# Substitutions in a minibinder against a bacterial UBP-type domain

An isoleucine in a loop near the target's N terminus stands out at this site, ringed by aromatic side chains from the binder. The target is a bacterial UBP-type domain-containing protein, and the binder is a helical minibinder of 90 residues. All structures and outcomes here are computed, with no confirmation by experiment.

Target sequence: MVTICTHLGEAHILTTDKDYCEACRKSGSRWVHLRLCLTCGHVGCCDSSPNRHASRHFRETGHPLARSIEPGERWIWCYADGGMAGEVPA

Starting binder: SHIFFDKLADIIVENGSANEAIKLIKKQGLTEKQQRALISFVNLLALFAEENPKKSKKAQKKLIKRQFKLFYDFHKDFFGDKLEKINKQQ

In silico complex, binder last:
């Protein structure tokens, strides 16, 4: 079955100045990599991190799209589809 | 031979929004799933164009047209021959 992301219109924000996971910072926890929620701008830690705040944010809000904000990365993940949704244009 | 996509890119950049591009997409006889996917992508591209206002319109059109080409190449099986037929009808 061919699948394609239909959630890209829920993106409203493509960049952030944040370089930290806010929830991890408040609790003194560490993160590995950061994801930006493209709907509301939440920055959370990736699923390789102890707390997995980005995927938790999806479960709590339903916001389906997050991009990597690691240097040089532009890929978008869709939590609703469980797969790659594309890249932020350069 | 991406006449339809070139038209969508021109509309997005000239109008600074997805609205007229979406209206044109709805007229092309795509399936509901194909239409939602393309509209979803067009909304992302309009956001990208909005967040890069310092590039000339010519430069923005080139970037957006490249993104449509990549999108089509990645998803061509999902669209079947519908987009090729639409392009020939332009």
């Amino acid at each position: 079955m061919v699948t394609i992301c239909t959630h890209l219109g829920e993106a409203h924000i493509l960049t952030t100045d944040k370089d930290y996971c806010e929830a991890c910072r408040k609790s003194g926890s560490r993160w590995v990599h950061l994801r930006l929620c493209l709907t509301c701008g939440h920055v959370g830690c990736c699923d390789s991190s102890p707390n997995r705040h980005a995927s938790r944010h999806f479960r709590e809000t339903g916001h389906p799209l997050a991009r990597s904000i690691e240097p040089g990365e532009r890929w978008i993940w869709c939590y609703a589809d469980g797969g790659m949704a594309g890249e932020v244009p350069a | 031979s991406h006449i339809f996509f070139d038209k969508l890119a021109d509309i997005i950049v000239e109008n600074g929004s997805a609205n007229e591009a979406i209206k044109l997409i709805k007229k092309q006889g795509l399936t509901e799933k194909q239409q939602r996917a393309l509209i979803s992508f067009v909304n992302l591209l309009a956001l990208f164009a909005e967040e890069n206002p310092k590039k000339s319109k010519k430069a923005q059109k080139k970037l957006i047209k490249r993104q449509f080409k990549l999108f089509y190449d990645f998803h061509k099986d999902f669209f079947g021959d519908k987009l090729e037929k639409i392009n020939k009808q332009q």

At the start, binder helix 3 runs along the target loop and short helix from I4 to L14, and also reaches target P89 and A90. From binder helix 4, F71, H75, F78 and F79 gather around target I4, while Q67 meets target P89. Each trial makes substitutions in the best binder so far, called the parent sequence, and is compared with it.

## Trial 1: F48V

Q: Would F48V disrupt binding to the target?

A: Yes, binding is predicted to weaken. In helix 3, F48 rests against target P89 and A90. Valine offers less nonpolar surface and may cover that patch poorly, but the variant has no reliable pose in which to check this.

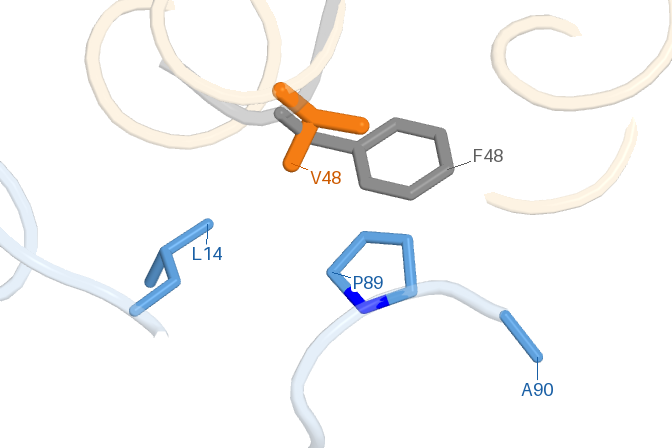
F48V laid onto the parent's pose, with the old side chain gray, the new one orange, and target L14, P89 and A90 blue. These views use one predicted model apiece and draw its polar contacts as dashes; the description keeps to bonds found in a majority of the models.

## Trial 2: F41Q

Q: What effect does F41Q have on affinity for the target?

A: Predicted affinity increases. F41, in helix 3, only grazes target L8, and the polar glutamine makes no lasting contact. The binder shifts, and its S40 loses hydrogen bonds to the backbone of target T6 and H7. These changes do not explain the gain. F41Q is carried forward.

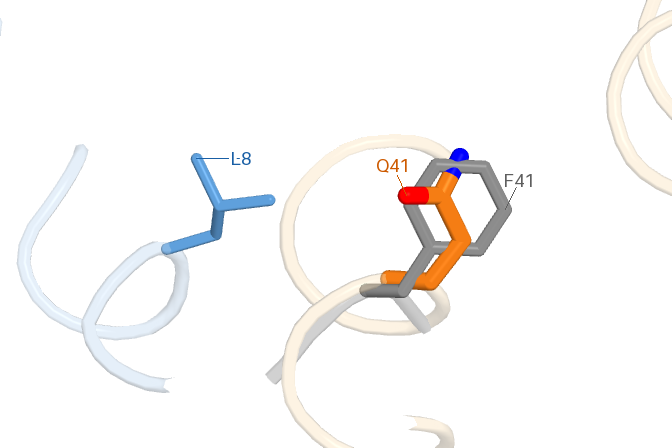
F41Q beside target L8.

## Trial 3: S40N

Q: Would you expect S40N to help this binder engage the target?

A: No, it is expected to hinder engagement severely. S40, in helix 3, has no stable contact in the current parent, and the variant cannot be placed reliably. The amide may fit poorly against the nearby target backbone, though no contact demonstrates this.

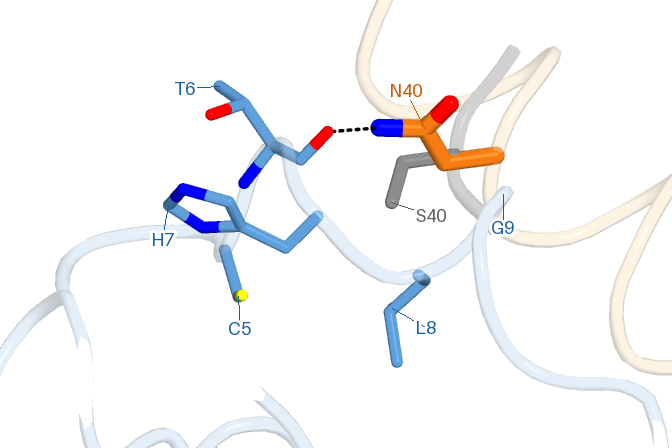
S40N with target C5, T6, H7, L8 and G9.

## Trial 4: S40E

Q: I'm deciding whether to order the S40E variant. Does it bind better or worse than the parent sequence?

A: Neither, predicted binding is about the same. Glutamate reaches target H12, a contact serine lacks, without a net benefit. Since this longer side chain is tolerated, size alone seems not to explain the asparagine result. The parent keeps S40.

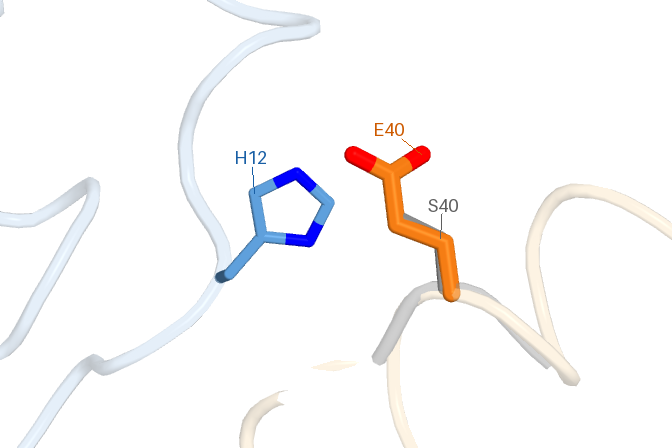
S40E near target H12, with the parent laid onto the new pose.

## Trial 5: R36V

Q: Would R36V disrupt binding to the target?

A: Yes, modelled binding is badly disrupted. R36, in helix 3, holds no persistent contact in this parent, and the variant has no dependable pose, so contacts give no explanation. Losing the positive charge could matter, as could valine's low helix propensity.

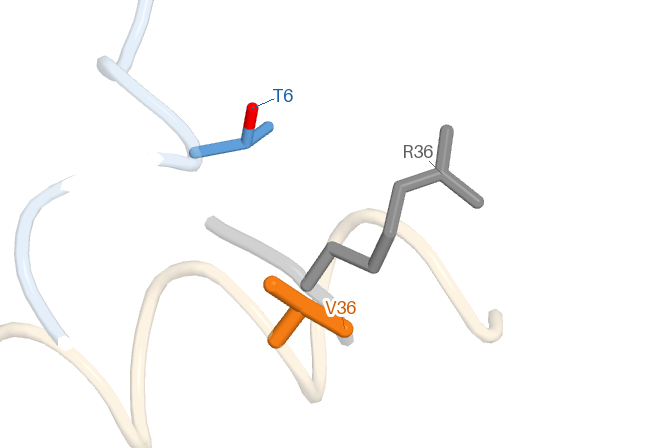
R36V beside target T6.

## Trial 6: S40F, E51K and Q67H

Q: How do S40F, E51K and Q67H together affect affinity?

A: Computed affinity decreases sharply. S40 and E51 in helix 3 and Q67 in helix 4 all lack stable contacts in this parent, and the variant's placement is uncertain. A phenyl ring at position 40 might crowd the target backbone, but its effect cannot be separated from the other substitutions.

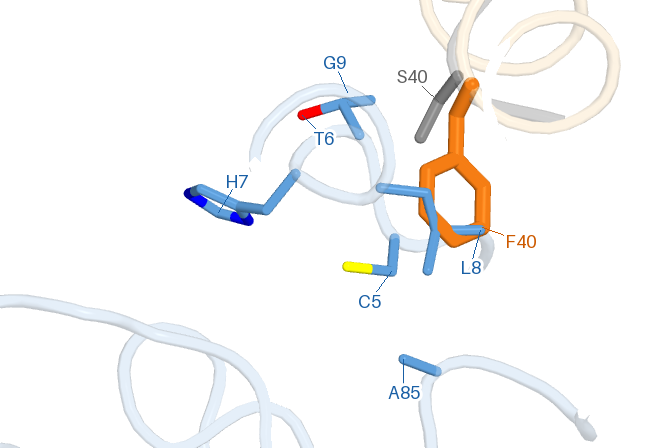
S40F laid onto the parent's pose, with target C5, T6, H7, L8, G9 and A85.

## Trial 7: F74M

Q: Would you expect F74M to help the binder engage the target?

A: Yes, it is predicted to help. Neither side chain at this helix 4 position keeps contact with the target, but the pose shifts, so the flexible methionine may act through the binder's own packing.

F74M is carried forward. In the new parent, R36 and S40 lie against target T6, S40 hydrogen-bonds to the backbone of target C5 and L8, and E51 meets target L14.

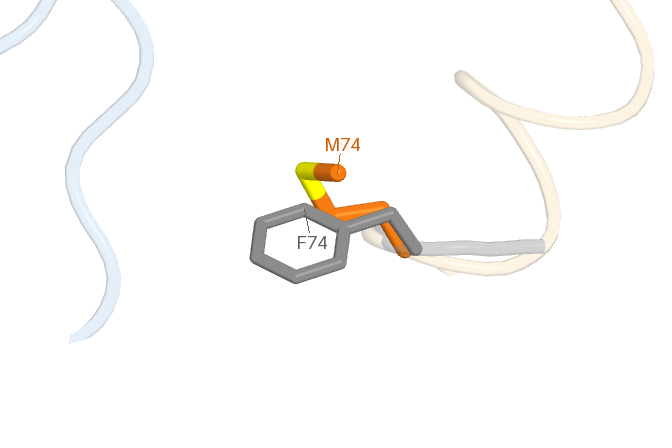
F74M, with no target residue close enough to draw.

## Trial 8: F48V

Q: If I order F48V on the current background, should it bind better or worse than the parent sequence?

A: Worse; predicted binding drops. F48 sits against target P89, whereas V48, in a different pose, only brushes target I13. Aromatic rings pair well with proline, and in this background that pairing may help hold the binder in place.

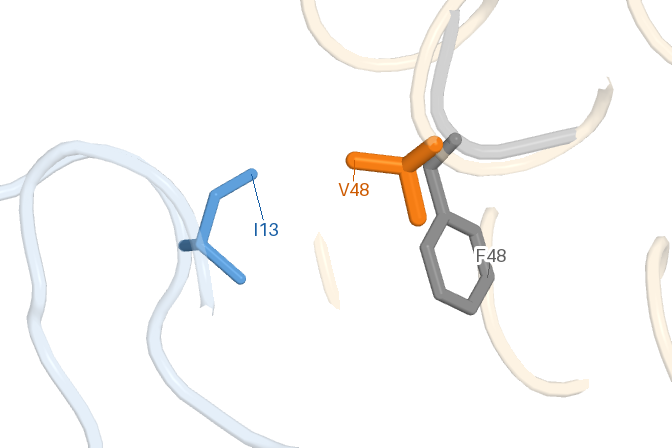
F48V near target I13, with the parent laid onto the new pose.

## Trial 9: R36N, F48W and Q67W

Q: Would R36N, F48W and Q67W disrupt binding?

A: Yes, the predicted disruption is large. In the parent, R36 contacts target T6, while F48 and Q67 share target P89. No trustworthy pose emerges for the variant. The tryptophans may overfill the space around the proline, and asparagine removes a charge, but neither cause is isolated.

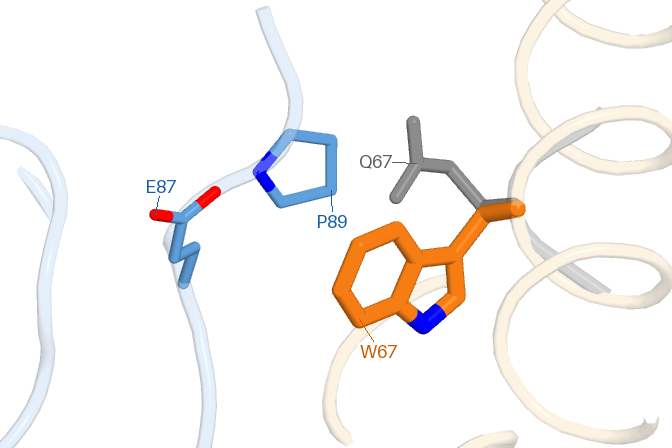
Q67W laid onto the parent's pose, with target E87 and P89.

## Trial 10: F48Y, H75V and F78V

Q: What do F48Y, H75V and F78V do to affinity?

A: Modelled affinity falls steeply. H75 and F78 in helix 4 normally enclose target I4, and valines would probably leave it less covered. Tyrosine also adds a hydroxyl to the ring that meets target P89. With no reliable pose, the share of each substitution is unknown.

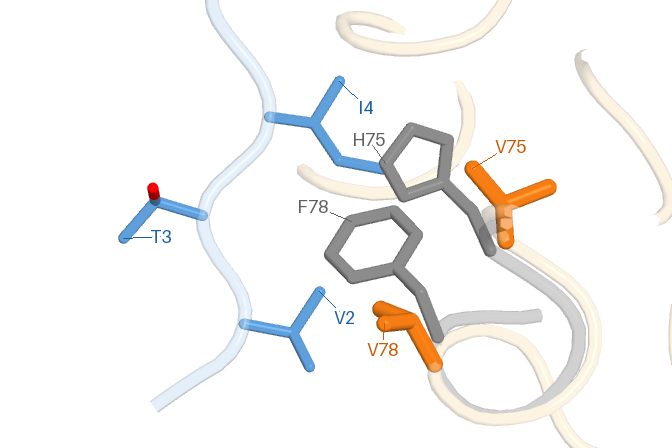
H75V and F78V laid onto the parent's pose, with target V2, T3 and I4.

## Trial 11: K82E

Q: Would you expect K82E to help the binder engage the target?

A: No, predicted engagement seems unaffected. Position 82 lies in helix 5, where neither lysine nor glutamate maintains a target contact, which probably explains why reversing the charge matters little. The parent keeps K82.

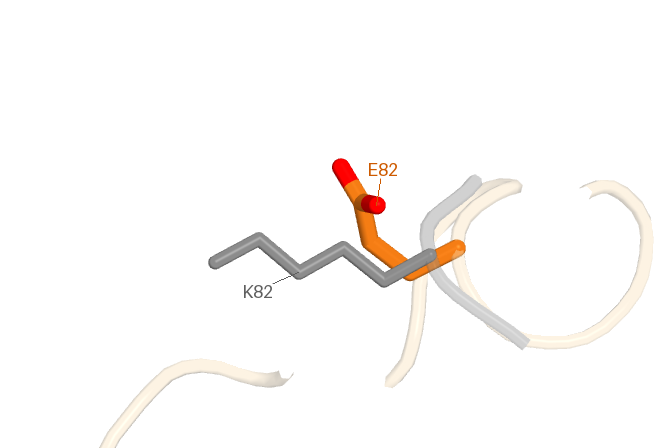
K82E, with no target residue near enough to show.

## Trial 12: R36T

Q: I'm considering the R36T variant. Does it bind better or worse than the parent sequence?

A: Worse; computed binding drops. Threonine touches target T6, as arginine does, so that contact does not account for the difference. The target carries a net negative charge, and arginine may supply a longer-range attraction that threonine cannot.

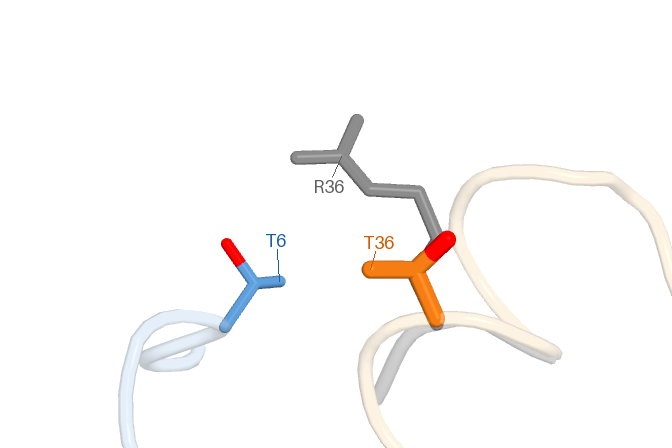
R36T beside target T6.

## Trial 13: R36M

Q: Would R36M disrupt binding to the target?

A: Yes, binding is predicted to suffer greatly. Methionine is long, suits a helix and preserves the contact with target T6. Taken with valine and threonine, this suggests that position 36 depends on positive charge more than on reach or helix propensity.

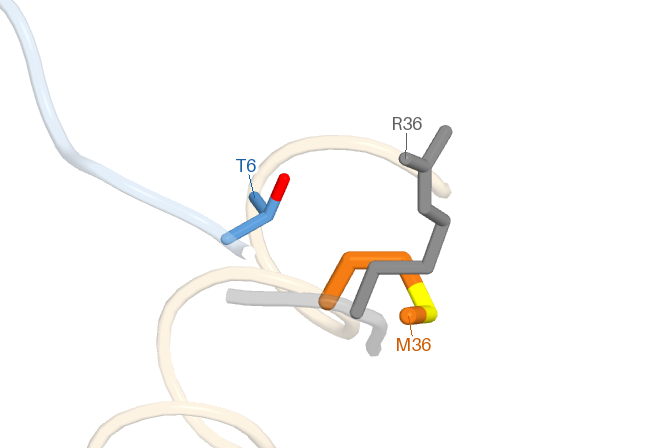
R36M beside target T6.

## Trial 14: R36K, S40E and D77N

Q: How do R36K, S40E and D77N affect affinity?

A: There is no discernible effect on predicted affinity. The binder takes a different pose, in which K36 lacks arginine's contact with target T6. E40 leans on target H12, replacing serine's packing against target T6 and its hydrogen bonds to target C5 and L8. Position 77, in helix 4, has no lasting contact before or after. The result fits a role for charge at position 36, and the parent is unchanged.

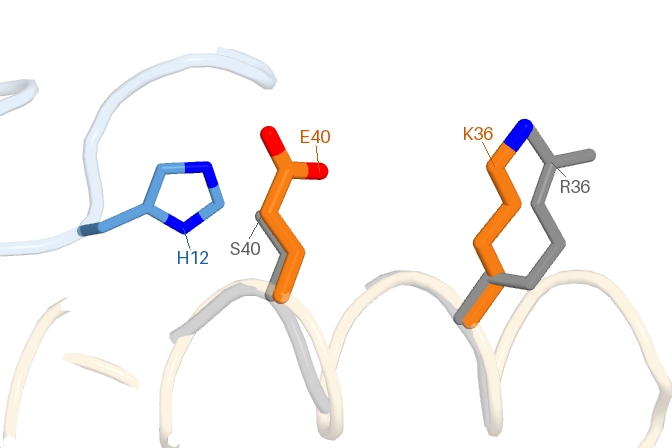
S40E and R36K with target H12, the parent laid onto the new pose.

## Trial 15: R36K, F48V and E51Y

Q: Would you expect R36K, F48V and E51Y to help the binder engage the target?

A: Yes, together they are expected to help. Where E51 simply rests on target L14, Y51 lies against target I13 and L14 and hydrogen-bonds to the backbone of the latter. Tyrosine suits such a loop, offering a ring for nonpolar side chains and a hydroxyl for exposed backbone. V48 retains the contact with target P89, and K36 keeps the charge while only skimming target T6.

F48V alone ranks lower on this same parent, so its companions appear to compensate, although neither is tested singly. All three substitutions are carried forward.

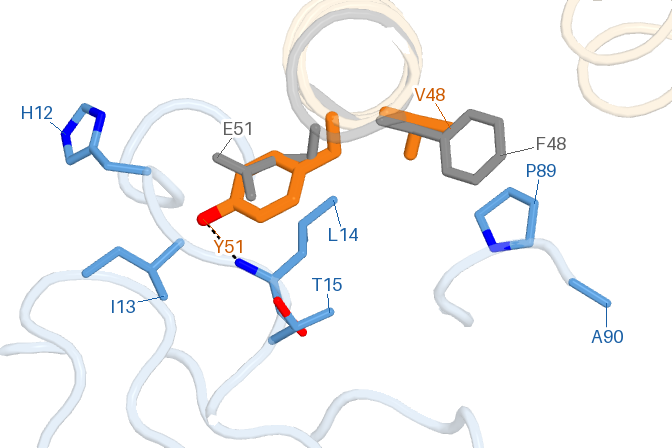
E51Y and F48V with target H12, I13, L14, T15, P89 and A90.

## Trial 16: L44F, L45I and Y51R

Q: Before I order the variant with L44F, L45I and Y51R, does it bind better or worse than the parent sequence?

A: Worse; modelled binding drops. All three sit in helix 3. F44 keeps leucine's contacts with target L8 and I76 and adds target A11 and L14, while I45 loses a glancing contact with target P89. R51 still touches target L14, but leaves target I13 and moves its hydrogen bond to the backbone of target H12.

Elsewhere, binder S40 trades its bond to the backbone of target C5 for bonds to target T6 and G9, and binder N43 leaves target G9. The added contacts apparently do not repay what is lost.

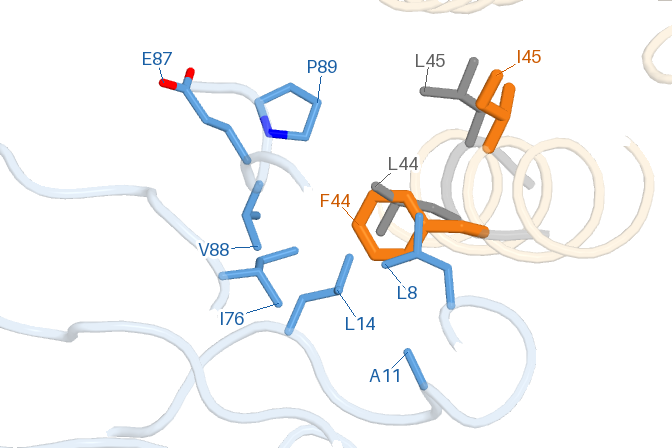
L44F and L45I with target L8, A11, L14, I76, E87, V88 and P89.

## Trial 17: S40N, L44F and F71V

Q: Would S40N, L44F and F71V disrupt binding?

A: Yes, predicted binding is much weaker. N40 hydrogen-bonds to the backbone of target T6 instead of target C5 and L8. F44 extends leucine's contacts to target A11 and P89. In helix 4, V71 hardly reaches target I4, which F71 covers.

Binder L63, H75 and F79 gain contacts with target P89, V2 and I4 respectively, while binder N43 loses target G9. That loss occurs in both variants with F44, hinting that the ring displaces helix 3, but no single substitution can be blamed.

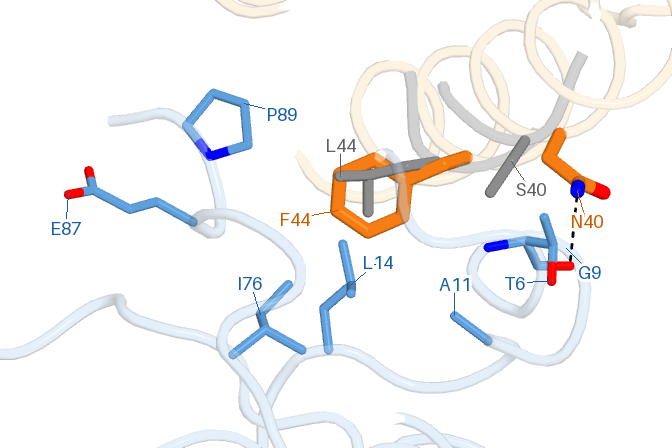
L44F and S40N with target T6, G9, A11, L14, I76, E87 and P89.

## Trial 18: L47P, V48A and H75F

Q: What is the effect of L47P, V48A and H75F on affinity?

A: Computed affinity decreases greatly. In the parent, L47 spans target A11, H12 and L14, V48 meets target P89, and H75 meets target I4. The variant has no credible pose. Proline probably distorts helix 3, though the smaller alanine and the loss of histidine's polar ring may also contribute. The parent stands.

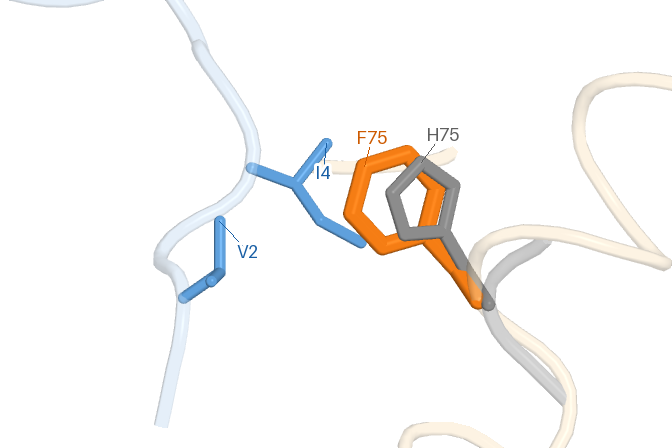
H75F laid onto the parent's pose, with target V2 and I4.

## The resulting design

The best design carries R36K, F41Q, F48V, E51Y and F74M. Its predicted binding is far better than that of the start, and its interface is modelled with confidence.

Final binder: SHIFFDKLADIIVENGSANEAIKLIKKQGLTEKQQKALISQVNLLALVAEYNPKKSKKAQKKLIKRQFKLFYDMHKDFFGDKLEKINKQQ

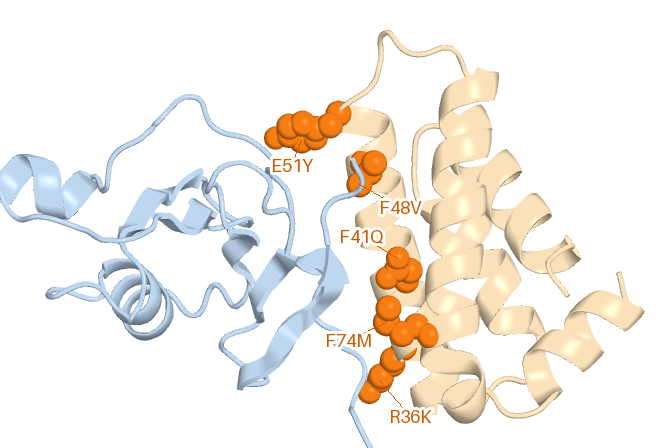
The whole final complex, with the target pale blue, the binder pale orange, and side chains that differ from the start as orange spheres.

## What this target wants from a binder

The predictions favor rings around target I4, supplied by binder F71, H75 and F78, with the small A37 alongside. Along helix 3, they favor S40 bonding to the backbone of target C5 and L8, N43 against target G9, L44 on target L8 and I76, and L47 across target A11, H12 and L14.

Target P89 is met by binder Q67 and a nonpolar residue at position 48. Phenylalanine is preferred there when nothing else changes, but valine serves in the company of K36 and Y51, the tyrosine engaging target I13 and L14. The predictions also favor a positive side chain at binder position 36, and Q41 and M74 outside the direct contacts.

They disfavor uncharged replacements at binder position 36 and asparagine at 40. On the weaker evidence of combined substitutions, they also argue against trimming the rings around target I4, adding bulky aromatics at binder positions 40, 44 or 67, and placing proline in helix 3.